Fitting a nanobody to the NAC-A/B domain

How do you grip a surface where flexible methionines and branched hydrocarbon side chains mingle with glutamines and charged groups? Oily atoms are easily taken out of water, but polar ones need new partners when buried. That is the problem posed by this site, spread across helix, strand and loop, on the NAC-A/B domain of the nascent polypeptide-associated complex protein from Thermoplasma acidophilum.

The target sequence: RMNSREMRRLMAQMGIKSTEMDDVTKVIFKGKTKDYVIDNAQVTMIEAQGVKTFQVVGTMREVPKEPEE

The starting nanobody: QVQLVESGGSLVQPGGSLRLSCAASGRTGFIILMGWFRQAPGKEREFVAAIVWISGSINYADSAKGRFTLSRDNTKNTVYLQMNSLKPDDTAVYYCAALLNDVGGGKIYLEDYWGQGTQVTVSS

This is the structural model for those sequences.
């Protein structure tokens, strides 16, 4: 599905773009008490005026916090 | 699905003020930007103002600068357009628009949503 012409123009004007990060296969969120792992993650980076945000889609599992340095 | 509902359009005299509001409702997603476009009879729909949701950065069309102020309420997924010093040239249907980061069929994509519009008429 394509964005409307008006919206595409605004996106270009504001530097909004989406990049699929195909080389990412796993995402690990390292929390204070637990870690969260998404295997086979689909990751998309959204940039807007130099700010990067990431959307991650996949099945998440909690894992015990591993010892760290 | 996301629905955008505009309100606040009215008939006003030149020099008057109006405040438009637009609330986004429906399934959750990440709003990337939200704002306003307008369309006068016989013209293409044109950009008025928009806010990038995560940063709060606001962009105005030249015709709106200094007279219109865009603001938001994050808790309600709502934007407001305060329009001051209105001129007959501001007469148009004002459309709320939003760009969302949607998930469907295990894929992520950007999709825009539009309201049905609210009429603003500036006339003596």
């Amino acid at each position: 599905r394509m964005n409307s012409r008006e919206m595409r123009r605004l996106m270009a004007q504001m530097g909004i773009k989406s990049t699929e990060m195909d080389d990412v296969t796993k995402v690990i969120f390292k929390g204070k008490t637990k870690d969260y792992v998404i295997d086979n993650a689909q990751v998309t980076m959204i940039e807007a005026q130099g700010v990067k945000t990431f959307q991650v889609v996949g099945t998440m599992r909690e894992v015990p916090k591993e010892p760290e340095e | 699905q996301v629905q955008l509902v505009e309100s606040g359009g009215s008939l006003v005299q030149p020099g008057g003020s109006l405040r438009l509001s637009c609330a986004a409702s429906g399934r959750t997603g990440f709003i990337i930007l939200m704002g306003w476009f307008r369309q006068a009879p016989g013209k293409e729909r044109e950009f008025v103002a928009a806010i990038v949701w995560i940063s709060g950065s606001i962009n105005y069309a030249d015709s709106a600068k200094g007279r219109f102020t865009l603001s938001r309420d994050n808790t309600k997924n709502t934007v407001y357009l305060q329009m001051n010093s209105l001129k007959p040239d501001d007469t148009a249907v004002y459309y709320c628009a939003a760009l969302l980061n949607d998930v469907g069929g295990g894929k992520i994509y950007l999709e825009d949503y539009w309201g049905q519009g609210t009429q603003v008429t500036v006339s003596s």

Every structure and effect here comes from comparing computer predictions, with nothing measured. Each step makes substitutions in the working design, the best binder so far. Residues are numbered sequentially along each chain, not by an antibody scheme, and CDR1 to CDR3 are the nanobody's binding loops.

1. The first step combines F30T, V52I, N101L and G104Y. In the binder, Val52 touches target Met14, Asn101 meets target Ile46 and hydrogen-bonds to Gln55, and Phe30 and Gly104 have no lasting partners. The set is predicted to be advantageous and becomes the working design. Ile52 now also reaches target Ile16, Ala48 and Gln49, while Leu101 stays on target Ile46 and Thr30 takes over the bond to Gln55. Broader packing with that glutamine still satisfied may explain the gain, though no substitution is isolated.

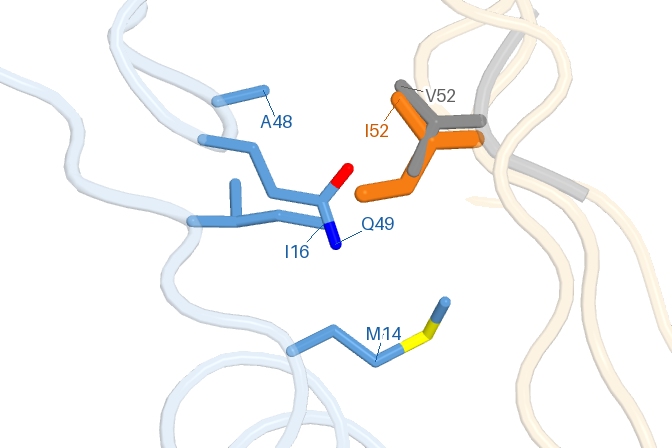
V52I beside target Met14, Ile16, Ala48 and Gln49, with the old side chain gray, the new one orange and target residues blue. Only one of the repeated predictions is pictured each time, with dashes for its possible hydrogen bonds; the text follows the consensus of the predictions, so the two can differ.

2. Next come L33I, A50G, N59R and D112N. Leu33 rests on target Met7, Leu10 and Ile16, Ala50 and Asn59 lie by target Met14, and Asp112 hydrogen-bonds to target Asn3 and Ser4. This is predicted to be severely damaging. Asn112 keeps only a contact with target Met7, Ile33 leaves Met7 and Leu10 for Met14, and binder Arg45 loses its salt bridge to target Glu6. The cost could be shared among these changes.

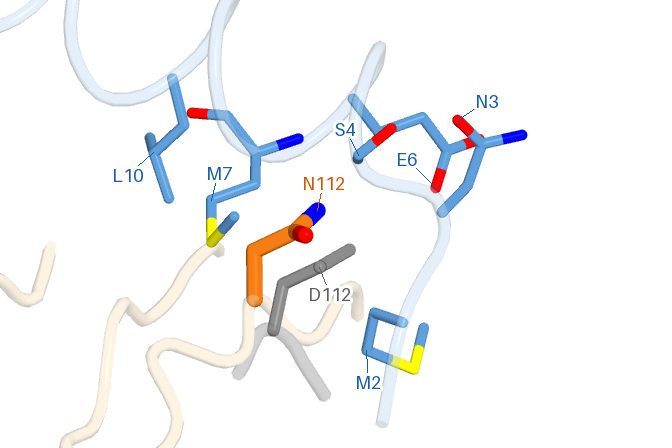
D112N with target Asn3, Ser4, Glu6 and Met7.

3. L33I is now joined by A50V, I52T and S57Y. Leu33 and Ile52 share target Ile16, Ala50 grazes target Leu10 and Met14, and Ser57 hydrogen-bonds to target Gln49. The combination is predicted to be damaging. Val50 settles closer to the helix and Tyr57 leans on Gln49, but Ile33 retains only target Met7 and Thr52 hardly reaches the surface. Thinner coverage of target Ile16 is a possible cause.

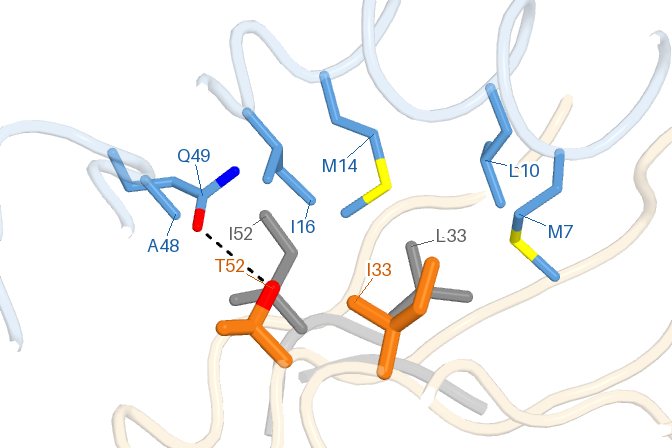
L33I and I52T among target Met7, Leu10, Met14, Ile16 and Ala48.

4. G106W and D112G both alter CDR3. Gly106 only skims target Gln42 and Val57, while Asp112 bonds to target Asn3 and Ser4. Predicted to be advantageous, the pair is carried forward. Trp106 lies against target Val57 and Gly58, and Gly112 forms a backbone-to-backbone hydrogen bond with target Met2. Either the added ring surface or the close main-chain approach could outweigh the lost aspartate bonds.

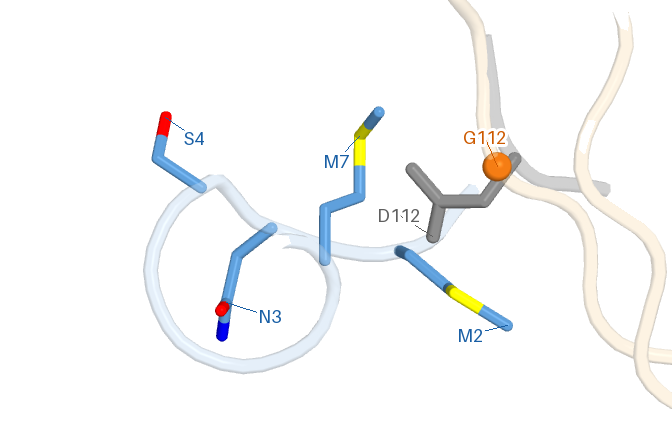
D112G with target Met2, Asn3, Ser4 and Met7.

5. This step tries I52V and L101P. Ile52 spans target Met14, Ile16, Ala48 and Gln49, and Leu101 covers target Ile46 and Gln55. The prediction is that they are damaging together. Val52 holds only Ala48, Pro101 only Gln55, and binder Thr30 loses its hydrogen bond. Shorter reach may contribute, as may proline's restriction of the loop backbone.

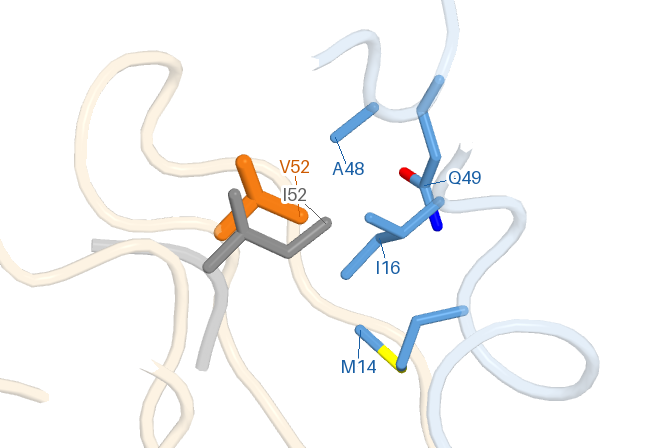
I52V with target Met14, Ile16, Ala48 and Gln49.

6. Y113P replaces the CDR3 tyrosine that rests against target Arg1. On its own, it is predicted to be severely damaging. The complex cannot be modelled reliably, so there are no new contacts to read. Proline removes both the aromatic ring and a backbone NH, and might distort the stretch where binder Gly112 meets target Met2.

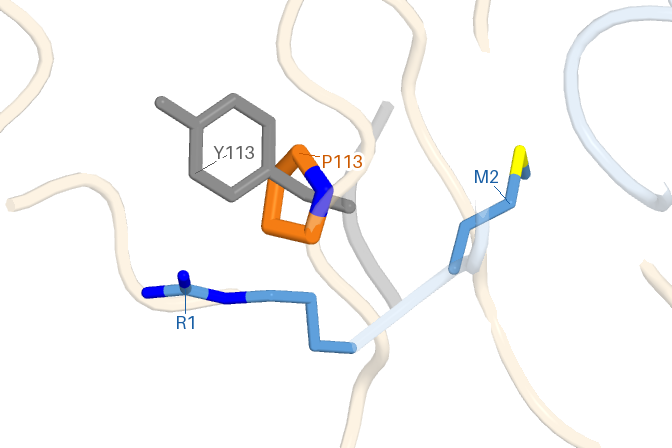
Y113P with target Arg1 and Met2.

7. L110T changes a CDR3 leucine that sits on Met7 and Met11 of the target helix. The substitution is predicted to be damaging. Thr110 keeps Met7 and gains a hydrogen bond to target Ser18, but lets go of Met11. The polar bond apparently does not repay the loss of leucine's fit against the methionines.

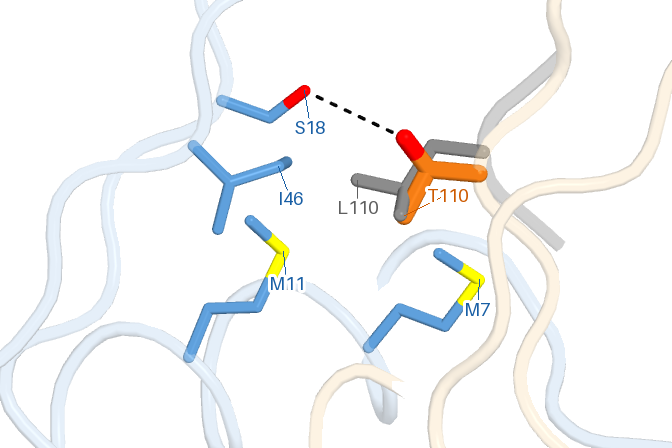
L110T with target Met7, Met11, Ser18 and Ile46.

8. I32W, I51L, A98M and L110Y arrive together. Ile32 contacts target Ile16 and Ile46, Leu110 contacts target Met7 and Met11, and binder Ile51 and Ala98 merely brush the surface. A severely damaging effect is predicted. Trp32 extends to target Met11, and Tyr110 leaves Met7 and bonds to target Gln55, which loses its bond with binder Thr30. The large rings may crowd a region that suits smaller aliphatic groups.

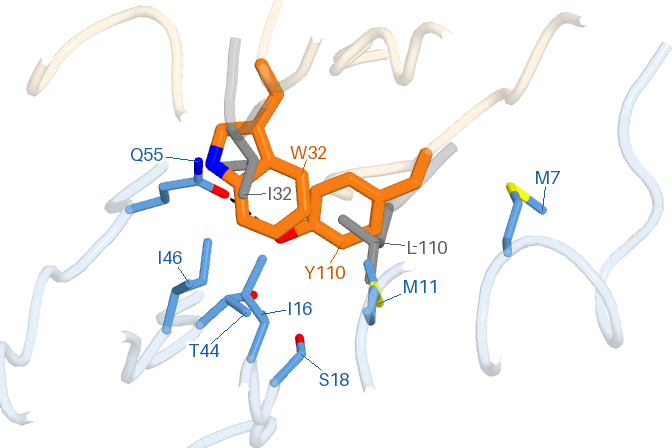
L110Y and I32W among target Met7, Met11, Ile16, Ile46 and Gln55.

9. I32E acts on the same CDR1 isoleucine, which bridges target Ile16 and Ile46. It is predicted to be damaging. Glu32 reaches only Ile46, and binder Leu101 slips off target Gln55. A carboxylate is costly to remove from water, and these hydrocarbon neighbors probably offer it little in return.

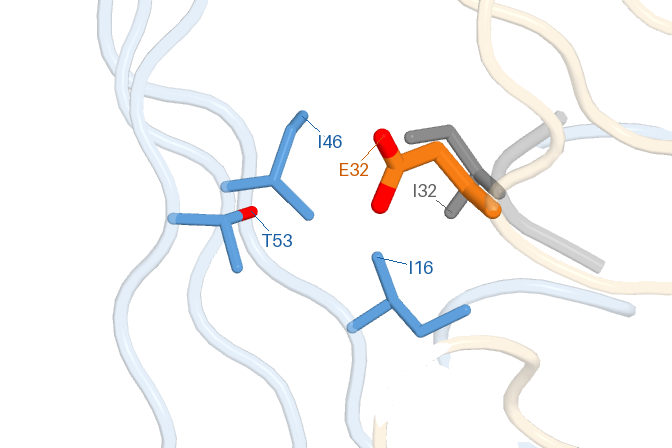
I32E with target Ile16, Ile46 and Thr53.

10. In CDR2, S55P replaces a serine in faint contact with target Gln49. The change is predicted to be advantageous and enters the working design. Pro55 nestles against target Gln49 and Val51, although binder Asn59 loses a hydrogen bond to the backbone of target Gln13. The ring likely adds useful nonpolar surface and may also steady the loop.

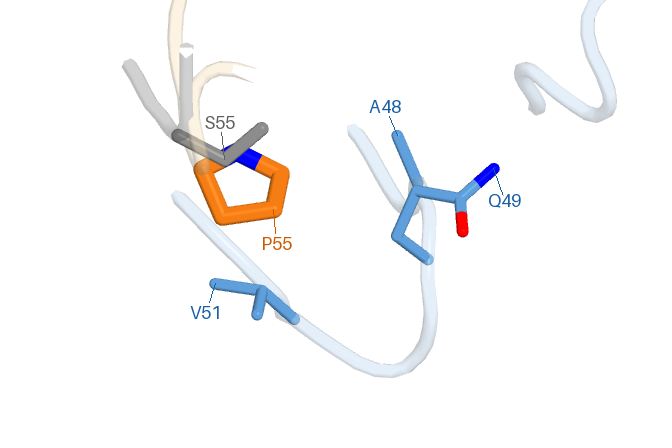
S55P with target Ala48, Gln49 and Val51.

11. L101N and W106G restore two starting residues. Leu101 currently lies on target Ile46 and Gln55, and Trp106 on target Val57 and Gly58. Reverting both is predicted to be damaging. Asn101 bonds to Gln55 while binder Thr30 ceases to, and Gly106 scarcely meets the target. The design seems to surrender packing merely to exchange one hydrogen-bond partner for another.

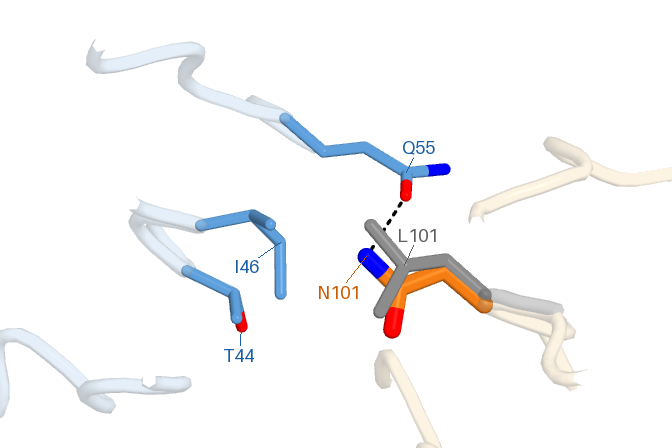
L101N with target Thr44, Ile46 and Gln55.

12. T30I and L33S change CDR1, where Thr30 hydrogen-bonds to target Gln55 and Leu33 now touches target Leu10, Met14 and Ile16. The pair is predicted to be severely damaging. Both new side chains make only glancing contact, and binder Leu101 also parts from Gln55. Isoleucine cannot replace threonine's hydroxyl, a plausible cause, though serine's share is unresolved.

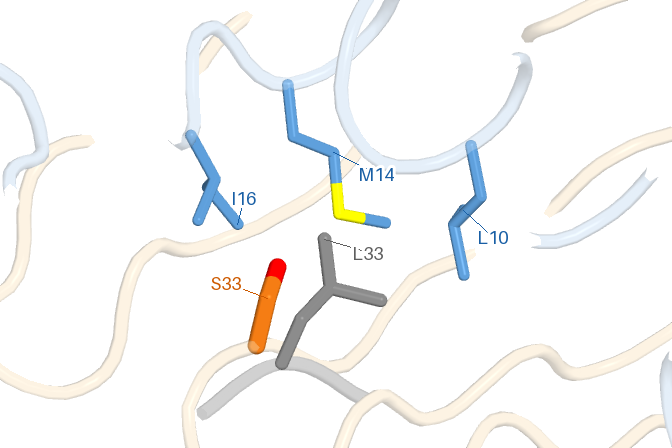
L33S with target Leu10, Met14 and Ile16.

13. L33G and I52T alter two binder residues that both contact target Met14 and Ile16. They are predicted to be tolerated, with no real change, and the working design stays as it is. Gly33 offers almost no contact, but Thr52 keeps both partners, and binder Phe37 and Arg45 pick up target Arg9. Such resettling may compensate, suggesting that losing Leu33 does not by itself explain the earlier setbacks.

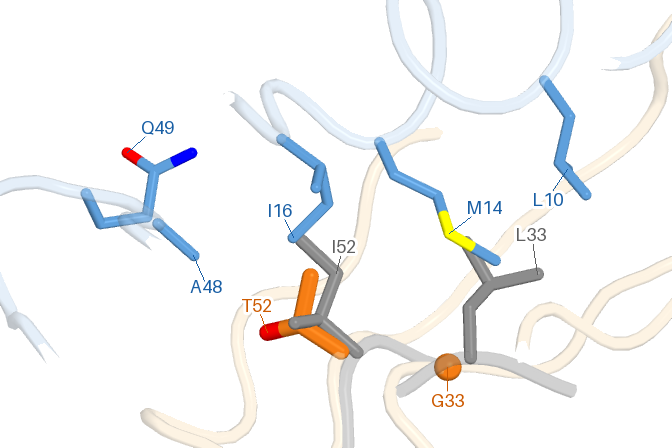
I52T and L33G among target Leu10, Met14, Ile16, Ala48 and Gln49.

14. G112L and Y113D revisit the end of CDR3, where Gly112 pairs with the backbone of target Met2 and Tyr113 leans on target Arg1. This step is predicted to be damaging. Leu112 bonds through its backbone to target Asn3 instead and touches Glu6, Met7 and Leu10. Asp113 hardly engages Arg1 despite its opposite charge, and binder Trp114 loses Met2. The earlier hold on the target's first residues appears more valuable than the new packing.

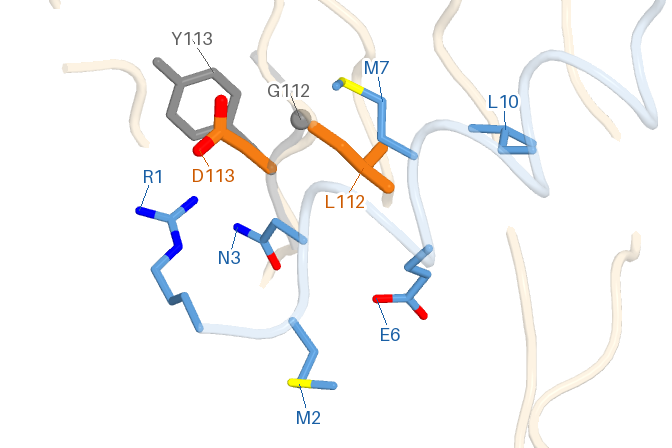
G112L and Y113D with target Arg1, Met2, Asn3, Glu6, Met7 and Leu10.

15. N59D swaps an amide for a carboxylate at a CDR2 position touching target Met14. It is predicted to be tolerated, brings no clear gain, and is not kept. Asp59 makes the same contact, perhaps because its shape is similar and its charge can stay in water.

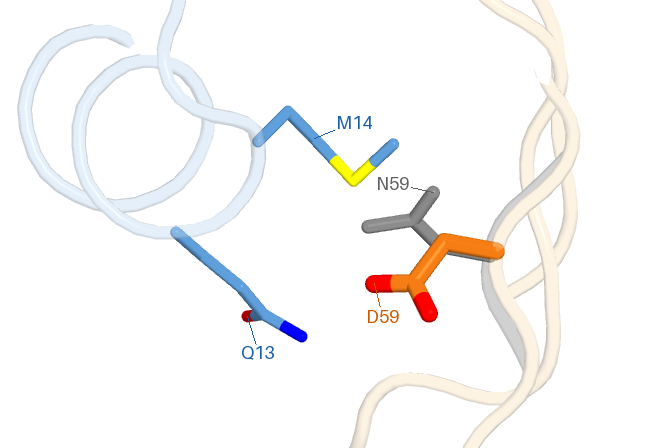
N59D with target Gln13 and Met14.

16. L99E and V103Y follow in CDR3. Leu99 sits against target Met7 and Leu10, and Val103 against target Val57. Together they are predicted to be severely damaging. No trustworthy arrangement of the complex emerges, so contacts cannot explain the result. Placing a charge against the helix's oily face is a reasonable suspect, but tyrosine's bulk may also matter.

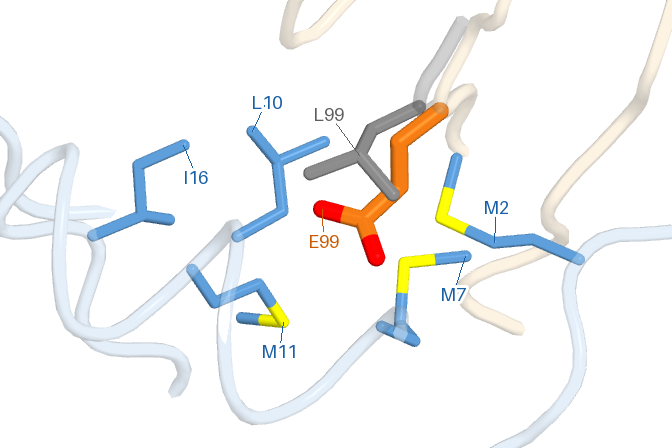
L99E with target Met7, Leu10, Met11 and Ile16.

17. S57A takes the hydroxyl off a CDR2 serine that now simply rests on target Gln49. The substitution is predicted to be tolerated, leaving the design about level, and is not adopted. Ala57 preserves the contact, so the hydroxyl appears dispensable at this stage.

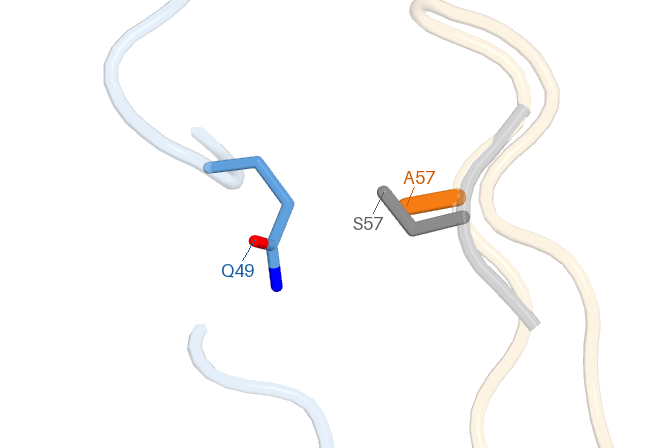
S57A with target Gln49.

18. T28V in CDR1 and L100M in CDR3 replace residues with no persistent target contact. The pair is predicted to be advantageous and joins the working design. Neither Val28 nor Met100 makes a lasting contact either, so the interface offers no explanation. An indirect effect on loop shape is possible.

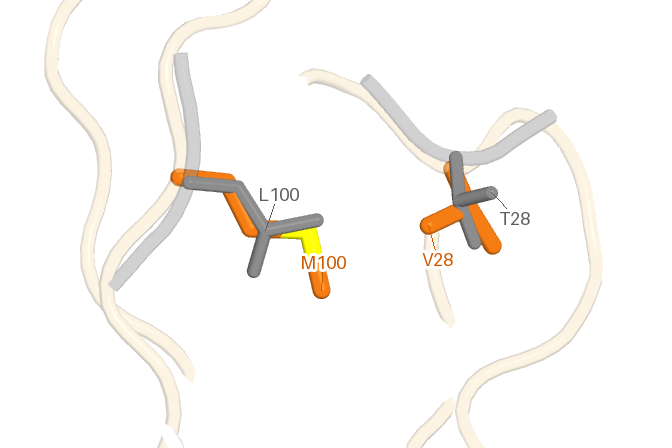
T28V and L100M, with no target residue close enough to draw.

19. V103T exchanges a methyl for a hydroxyl on a CDR3 valine touching target Gln55 and Val57. It is predicted to be tolerated, with little difference, and is not carried forward. Thr103 loses Gln55 but keeps Val57, so a similar branched shape may be enough here.

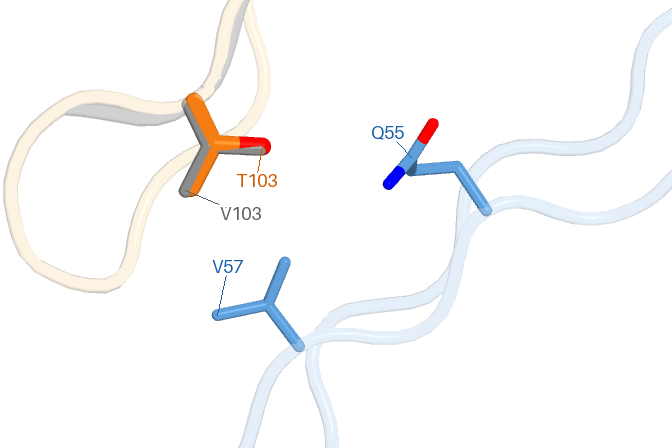
V103T with target Gln55 and Val57.

The best design overall is the one reached in step 18, carrying T28V, F30T, V52I, S55P, L100M, N101L, G104Y, G106W and D112G. It is predicted to be a large improvement on the start, and its interface is modelled with confidence.

Its sequence: QVQLVESGGSLVQPGGSLRLSCAASGRVGTIILMGWFRQAPGKEREFVAAIIWIPGSINYADSAKGRFTLSRDNTKNTVYLQMNSLKPDDTAVYYCAALMLDVYGWKIYLEGYWGQGTQVTVSS

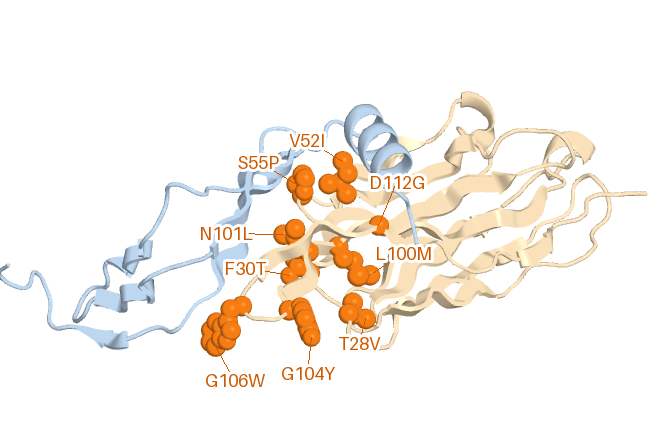
The final complex, with the target pale blue, the binder pale orange and side chains that differ from the start as orange spheres.

So what does this target want? The predictions favor a broad aliphatic surface. On the target helix, binder Leu99 and Leu110 cover Met7, Leu10 and Met11. Binder Ile32 and Ile52 surround target Ile16, while binder Leu101 and the unvaried Ile108 lie along the target strands. The clearest evidence is for Ile32 and Leu110, where single polar replacements are predicted to be damaging, and for Pro55, whose compact ring is favored against target Gln49 and Val51.

The favored designs also keep well-placed hydrogen bonds, from binder Thr30 to target Gln55 and from the backbone of binder Gly112 to target Met2. Aromatic rings accompany them, with Trp106 by target Gly58 and Tyr113 on target Arg1. Thr30, Trp106 and Gly112 each arrive with other substitutions, so their individual worth is less certain.

The predictions argue against charge at binder position 32 and possibly 99, large rings at 32 and 110 together, proline at 113, and giving up nonpolar packing for a new hydrogen bond. They leave more room at binder positions 57, 59 and 103, where side chains of similar size are tolerated.